Changing an antibody Fv against a C2 domain-containing protein

The target is a C2 domain-containing protein from Xenocypridinae: MAVFYDLRLMTLAVLMLVSQLDSASATVELRNLRGSKLSGDFGNKPDPYVLMYCNGQEKIARKKEATSNPDWTGQVFTFSSCKSGHKLRVEVWDEDPGKDDHMGTYQGNVGKGSSNPVKFSVGKGTVQFTYNVK

The starting Fv, numbered sequentially along each chain, is: VH: QVQLQQSGPGLVKPSQTLSLTCAISGDSIKSRFLSWNWIRQSPSRGLEWLGRILYRGEWLNDYALSVKSRITINPDTSKNQFSLQLNSVTPEDTAVYYCARSDVLKLGAFDIWGQGTLVTVSS VL: DIQMTQSPSSLSASVGDRVTITCRASQTIYDELAWYQQKPGKAPKLLIYAASTLQSGVPSRFSGSGSGTDFTLTISSLQPEDFATYYCQQSDDYPTFGQGTKVEIK

Co-folded model of the target and the binder:
Amino acid sequence: MAVFYDLRLMTLAVLMLVSQLDSASATVELRNLRGSKLSGDFGNKPDPYVLMYCNGQEKIARKKEATSNPDWTGQVFTFSSCKSGHKLRVEVWDEDPGKDDHMGTYQGNVGKGSSNPVKFSVGKGTVQFTYNVK
Amino acid sequence: QVQLQQSGPGLVKPSQTLSLTCAISGDSIKSRFLSWNWIRQSPSRGLEWLGRILYRGEWLNDYALSVKSRITINPDTSKNQFSLQLNSVTPEDTAVYYCARSDVLKLGAFDIWGQGTLVTVSS
Amino acid sequence: DIQMTQSPSSLSASVGDRVTITCRASQTIYDELAWYQQKPGKAPKLLIYAASTLQSGVPSRFSGSGSGTDFTLTISSLQPEDFATYYCQQSDDYPTFGQGTKVEIK
């Protein structure tokens, strides 16, 4: 009886510690980032870059010069301590001499699981990516 | 010219809170591509990033996992300053503390540093 | 955390020598690598960011190369003022620094 209760209490304490460690070690990986049919101020090809935020962590997908179809699919953007319930914010910008122009923004709550596709409008074009929550 | 000026006590007793302030001149603490960091340096740990604060329409924080349970970084927009509070210090927290500006367009490199403050944690 | 390992830990060289310092990341950091110079009693000074981009005001004898996990800082012709400790730093995740390389003149 006493040994059984002691093992149950130890198991509960370990589960509580593991739960806290899981929360502290959660990670979002953002992949397959790309844009389609993006346009600059005067219908020209932009120099797009992307700023990404989750839980105080910030990443940049560096500009692609003069393209309506920027491709960052070879890069993974990792947000340590970003987990389900946090907000993921993704901003698309056009780099211009003097002053950069904001093109569009996605903001959503971080989902769960191994595949979370996102596609959002940026002017008449789109930006899309997929993220997983480890 | 952008400059970071640090202030705060250089001696802290064990179990107390380490508190430092970094004053920003030549930039706004709300600058859209910039972040405001605390980094420390000791013989045993080398250079160690502790955390940052940044403004992106709202205030955002990011803290090193090793200190996340003890650290707080706050802005003071009226004074264009940001602070470090590190709770429950031990002698292992003895280090030179730096504030530093980082720039997301430079991939988060630290391009402006404060002068450094030696903080000794001594019983 | 991403571990950054520098090599060598220290070196001695003569004025005019070509000096090479390497930095290895425990996983790919793409080009999110910066190099710093630190002299005794001073804050680190940014030399290179994005693996190979020279910071404004830094002499052109400093250069950086590499991508992925292996990176190199080169001083093409060592000058007396280059006595210092050099650090690499990654920013692909929470920033971490190499342990430093001390450069001494013979």

All structures and outcomes here are a model's predictions, and none has been measured in a lab.

Q: What does light-chain p.Asp92Glu, in CDR-L3, do to the starting design?

A: The ranking is essentially unchanged, and the starting design stays. The model cannot place the Fv reliably with either acid, so there are no contacts to interpret.

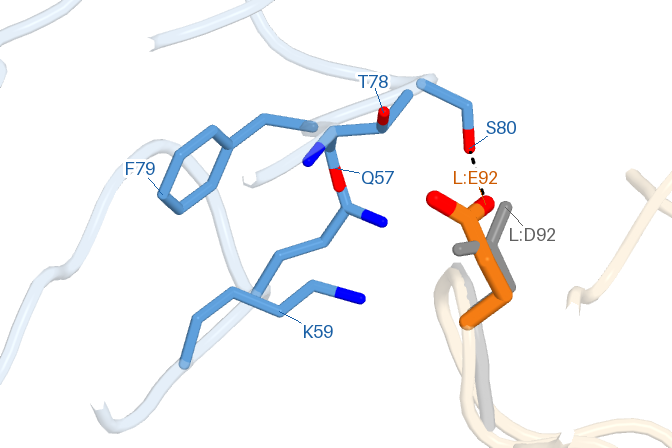
Light-chain p.Asp92Glu, with the old binder overlaid on the new pose, the old side chain gray, the new one orange, and target Gln57, Lys59 and Thr78 blue. Only one of the repeated predictions is pictured each time, with dashes for its possible hydrogen bonds; the text goes by what most predictions agree on, which may be fewer bonds.

Q: How does light-chain p.Glu32Tyr, in CDR-L1, fare?

A: The Fv is far more likely to bind, by the model, and this becomes the best design so far. A credible pose emerges, with the tyrosine against target Lys59 and hydrogen-bonded to the backbone of target Ile60. Its ring and hydroxyl probably suit this strand by combining packing with a hydrogen-bond donor, which glutamate lacks.

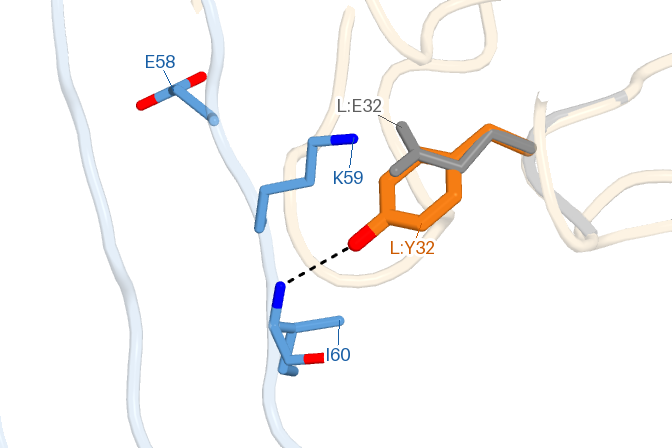
Light-chain p.Glu32Tyr near target Glu58, Lys59 and Ile60, with the old binder overlaid on the new pose.

Q: What follows from heavy-chain p.Arg56Asp, in CDR-H2?

A: The predicted effect is strongly negative, so arginine stays. It forms a salt bridge with target Glu58, whereas aspartate leaves the Fv without a reliable placement. Setting one acid against another plausibly turns attraction into repulsion.

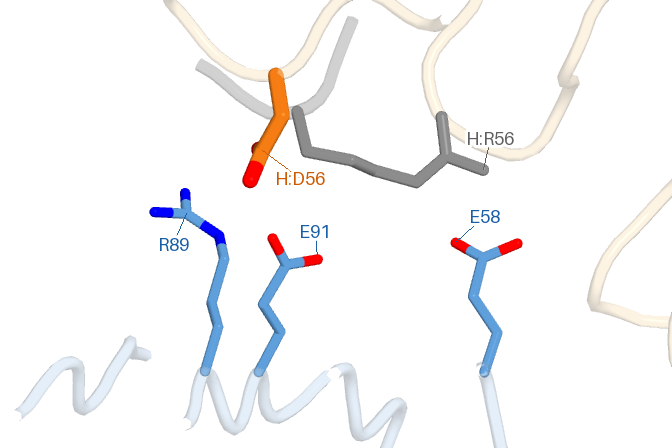
Heavy-chain p.Arg56Asp overlaid on the earlier pose, near target Glu58, Arg89 and Glu91.

Q: How does heavy-chain p.Arg32Lys, in CDR-H1, compare with the best design so far?

A: It ranks lower and is dropped. Despite the like charge of nearby target Arg89, arginine pairs with target Glu91 and rests on Trp93. Lysine only grazes Trp93, suggesting that arginine's reach and flat guanidinium group matter beyond its charge.

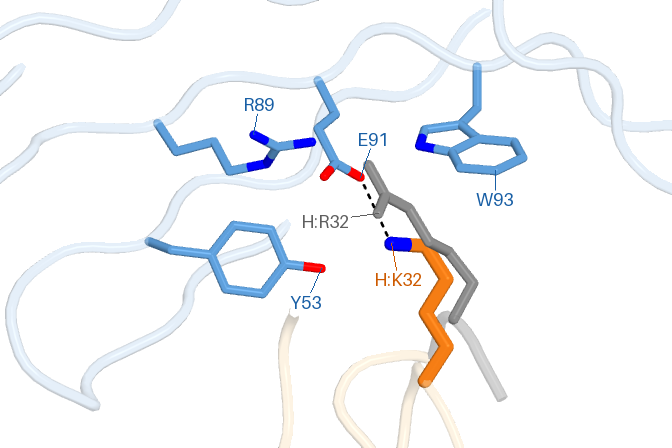
Heavy-chain p.Arg32Lys beside target Arg89, Glu91 and Trp93.

Q: What happens with heavy-chain p.Leu105Lys, in CDR-H3?

A: This gives a better predicted binder and is kept. Leucine simply lies against target Tyr49. Lysine preserves that packing, hydrogen-bonds to Tyr49 and forms a salt bridge with target Asp100. A hydrocarbon stem with a charged tip seems to suit this aromatic and acidic patch, although light-chain Asp93 loses its hydrogen bond to target Gln57.

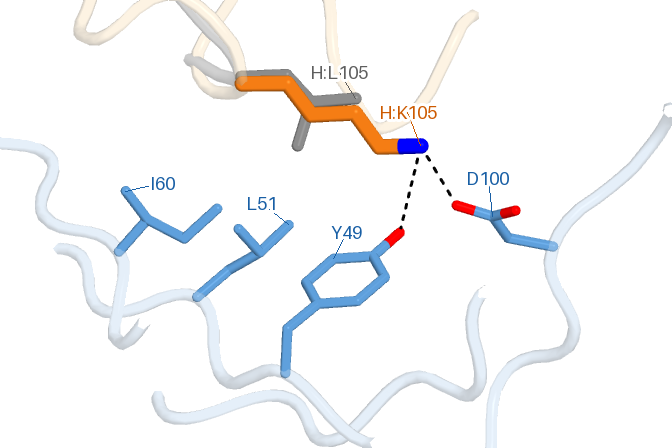
Heavy-chain p.Leu105Lys with target Tyr49, Leu51, Ile60 and Asp100.

Q: Where does heavy-chain p.Gly57Ser, in CDR-H2, rank?

A: It ranks lower, so glycine remains. Glycine just brushes target Arg89. Serine hydrogen-bonds to target Glu91, and heavy-chain Asp62 gains a hydrogen bond to the backbone of target Gly56. These gains do not explain the decline.

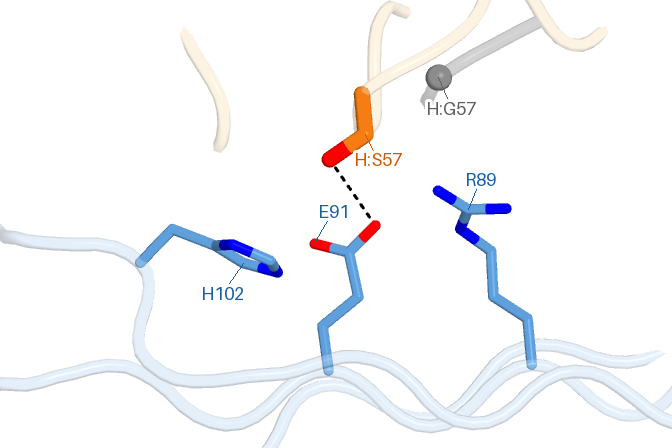
Heavy-chain p.Gly57Ser near target Arg89, Glu91 and His102.

Q: What is the effect of heavy-chain p.Ser35Gly, in CDR-H1?

A: The predicted effect is roughly neutral, and the change is not adopted. Serine only skims target Glu58 and glycine makes no consistent contact, so there is apparently little to lose.

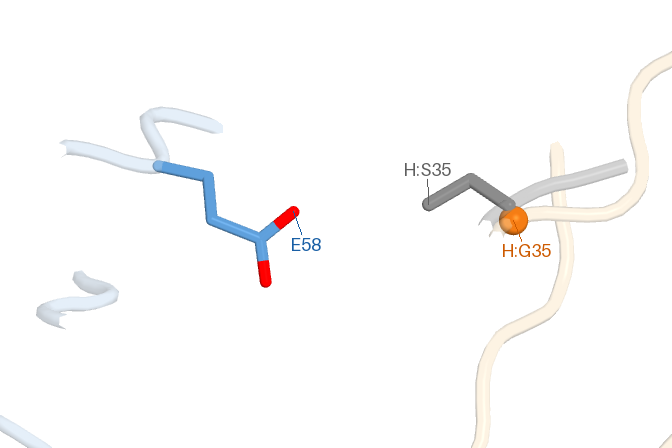
Heavy-chain p.Ser35Gly beside target Glu58.

Q: This step combines heavy-chain p.Leu54Phe, p.Glu58Ile and p.Leu60Tyr in CDR-H2. What results?

A: The variant is a poorer predicted binder and is set aside. Both leucines sit against target Tyr53, whereas the phenylalanine hardly reaches it and the tyrosine only grazes target Arg89. The isoleucine loses glutamate's faint contacts with target Lys87 and Gln107. Other losses include the hydrogen bond from the heavy-chain Arg56 backbone to target Arg89. The bulkier rings may fit less well, but no single change can be blamed.

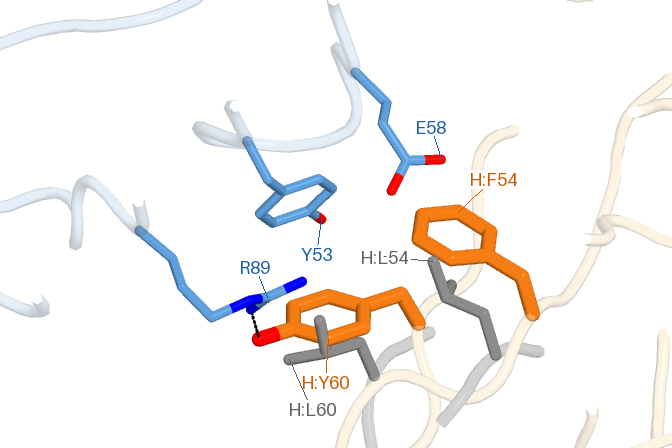
Heavy-chain p.Leu54Phe and p.Leu60Tyr with target Tyr53, Glu58 and Arg89.

Q: What does heavy-chain p.Phe33Asn, in CDR-H1, do?

A: It ranks about level, and phenylalanine stays. The ring lies against target Tyr49, Leu51 and Trp93, while asparagine merely brushes Leu51. A new salt bridge between heavy-chain Lys105 and target Glu95 may offset the lost packing.

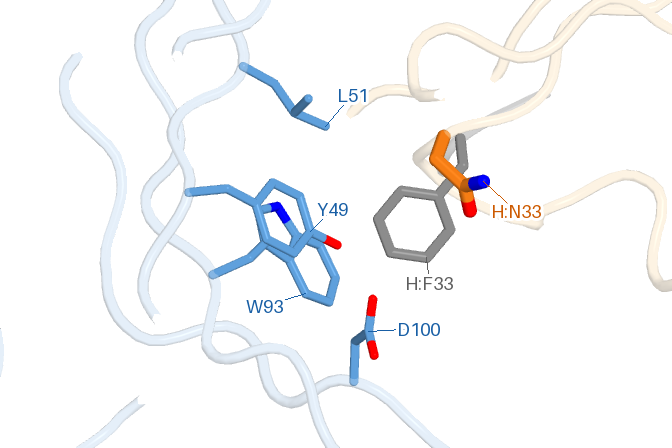
Heavy-chain p.Phe33Asn near target Tyr49, Leu51 and Trp93.

Q: How does the model judge light-chain p.Asp92Tyr, in CDR-L3?

A: It finds this variant less likely to bind, so the change is discarded. Tyrosine keeps the backbone hydrogen bond to target Lys59 and bonds to the backbone of target Val76 and Thr78, but gives up aspartate's salt bridge with Lys59 and backbone bond to Gln57. Light-chain Tyr30 and Asp93 also lose their contacts with target Thr78 and Ser81, respectively, so the large ring may disturb its neighbors.

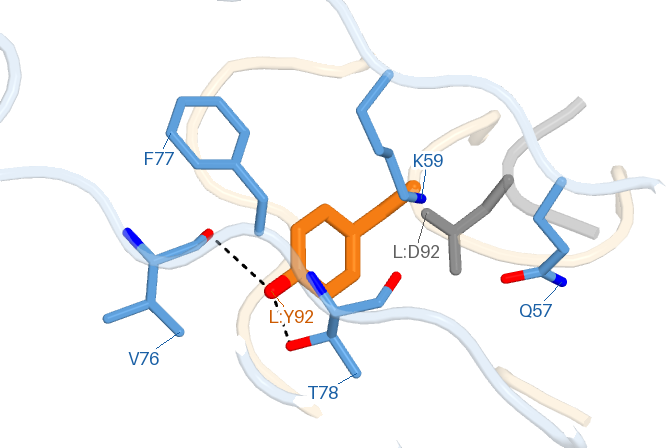
Light-chain p.Asp92Tyr with target Gln57, Lys59, Val76 and Thr78.

Q: What comes of heavy-chain p.Leu60Asn, in CDR-H2?

A: The predicted effect is negative, and leucine is retained. Either residue sits against target Tyr53, so local contacts explain little. The cost may lie farther away, where light-chain Tyr32 loses its hydrogen bond to the backbone of target Ile60.

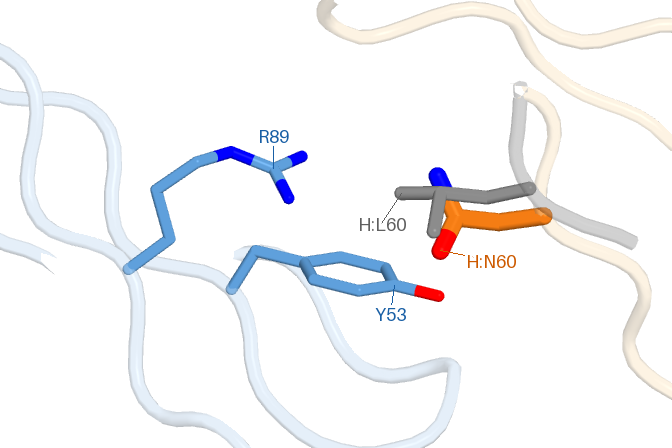
Heavy-chain p.Leu60Asn beside target Tyr53 and Arg89.

Q: What if heavy-chain p.Glu58Gln in CDR-H2 comes with p.Val104Arg and p.Lys105Val in CDR-H3?

A: The design ranks far lower and is rejected. The arginine abandons valine's packing against target Leu51 and Glu58 and takes over lysine's contacts with target Tyr49 and Asp100. Heavy-chain Val105 and Gln58 make no lasting contact. The pose shifts, and heavy-chain Phe33 loses its packing. Moving the charge along the loop may drive this, though the changes are not tested separately.

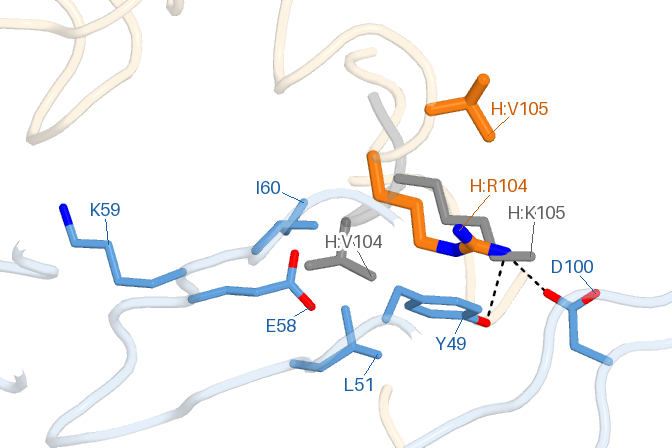
Heavy-chain p.Val104Arg and p.Lys105Val near target Tyr49, Leu51, Glu58 and Asp100.

Q: How does heavy-chain p.Phe33His, in CDR-H1, perform?

A: It is about as likely to bind, by the model, and is not taken up. Like asparagine, histidine trades the phenyl ring's packing for a light touch on target Leu51, while heavy-chain Lys105 gains target Glu95. That packing again appears dispensable.

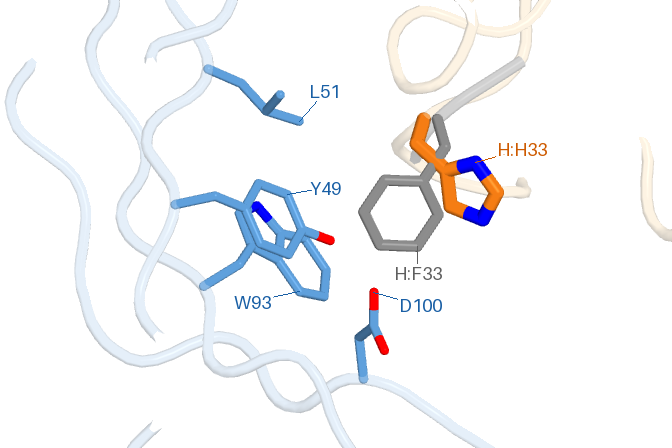
Heavy-chain p.Phe33His with target Tyr49, Leu51 and Trp93.

Q: This step joins heavy-chain p.Val104Ile and p.Gly108Ala in CDR-H3 with light-chain p.Tyr94Arg in CDR-L3. How does it fare?

A: The predicted effect is positive, and all three carry forward. Isoleucine extends valine's packing from target Leu51 and Glu58 to Ile60, as a longer nonpolar side chain can. Alanine, like glycine, has no stable contact. The arginine exchanges tyrosine's contact with target Gly56 for hydrogen bonds to Ser80 and Ser81. Elsewhere, heavy-chain Arg56 gains target Tyr53 and heavy-chain Lys105 gains target Glu95. This step alone cannot apportion the credit.

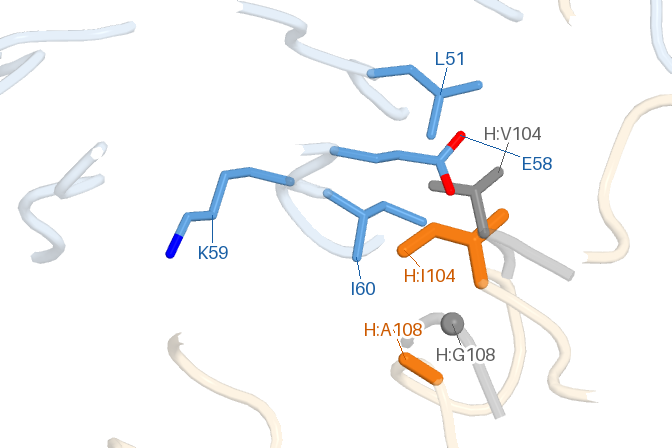
Heavy-chain p.Val104Ile and p.Gly108Ala near target Leu51, Glu58 and Ile60.

Q: What happens when light-chain p.Arg94Tyr restores the earlier CDR-L3 residue?

A: The variant ranks lower, so arginine contributes in this setting and stays. Tyrosine leans on target Gln57 and keeps a hydrogen bond to Ser81, but misses Ser80. Arginine's flexible, donor-rich side chain probably spans these serines better.

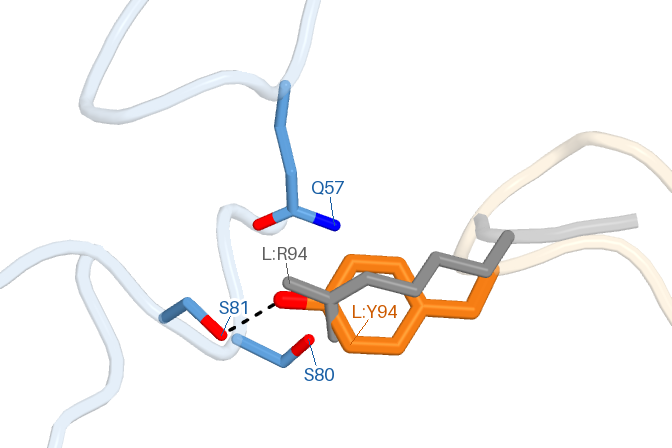
Light-chain p.Arg94Tyr beside target Gln57, Ser80 and Ser81.

Q: What is the outcome of light-chain p.Tyr30Phe, in CDR-L1?

A: A poorer predicted binder results, and tyrosine is kept. It rests against target Gln75 and hydrogen-bonds to the backbone of Val76, whereas phenylalanine only skims Val76. The hydroxyl likely holds the ring in place.

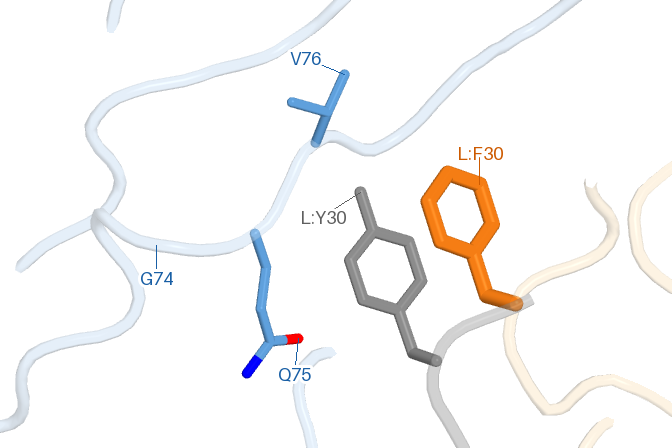
Light-chain p.Tyr30Phe with target Gly74, Gln75 and Val76.

Q: How does light-chain p.Asp92Asn, in CDR-L3, compare with the best design so far?

A: It ranks higher and is adopted. By now the aspartate has no salt bridge with target Lys59, and either residue bonds to that lysine through its own backbone. Shedding an unpaired charge may help, but the contacts do not explain the gain: light-chain Asp93 and Arg94 actually lose hydrogen bonds to target Gln57 and Ser81, respectively.

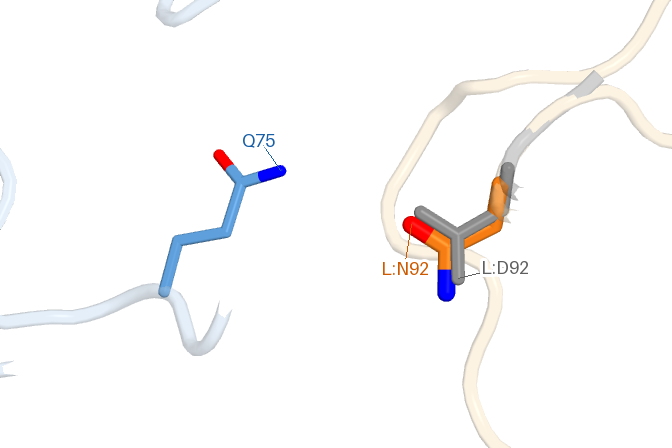
Light-chain p.Asp92Asn shown with target Gln75.

The best design overall carries heavy-chain p.Val104Ile, p.Leu105Lys and p.Gly108Ala with light-chain p.Glu32Tyr, p.Asp92Asn and p.Tyr94Arg. It has a confidently modelled interface and is a far better predicted binder than the start.

Its sequence is: VH: QVQLQQSGPGLVKPSQTLSLTCAISGDSIKSRFLSWNWIRQSPSRGLEWLGRILYRGEWLNDYALSVKSRITINPDTSKNQFSLQLNSVTPEDTAVYYCARSDIKKLAAFDIWGQGTLVTVSS VL: DIQMTQSPSSLSASVGDRVTITCRASQTIYDYLAWYQQKPGKAPKLLIYAASTLQSGVPSRFSGSGSGTDFTLTISSLQPEDFATYYCQQSNDRPTFGQGTKVEIK

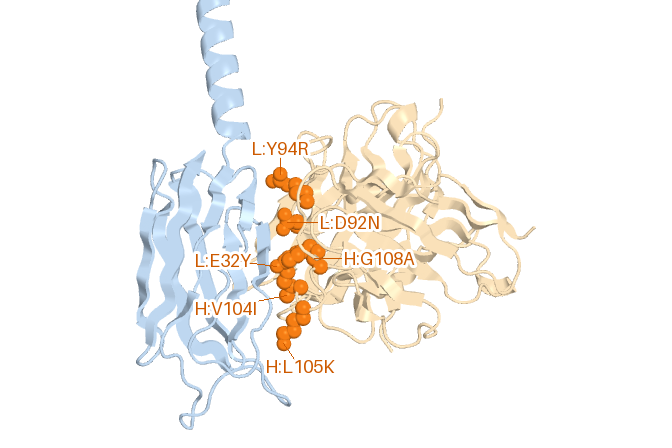
The whole final complex, with the target pale blue, the binder pale orange and the side chains that differ from the start as orange spheres.

On the light chain, the predictions favor tyrosines at 30 and 32, whose rings lie against target Gln75 and whose hydroxyls can reach the target backbone. They also favor a compact, neutral asparagine at 92 and arginine at 94, while Asp93 between them pairs with target Lys59.

On the heavy chain, they favor arginine at 56 for target Glu58, arginine at 32 for target Trp93, and leucine at 60 against target Tyr53. In CDR-H3, lysine at 105 suits target Tyr49, Glu95 and Asp100. A branched nonpolar residue at 104 appears to suit target Leu51 and Ile60, though that evidence comes only from combined changes. Heavy-chain positions 33 and 35 tolerate the replacements tried.

The predictions argue against an acid at heavy-chain 56, serine in place of heavy-chain Gly57 and tyrosine at light-chain 92. More tentatively, they disfavor aromatic replacements for heavy-chain Leu54 and Leu60, and moving the CDR-H3 positive charge from 105 to 104.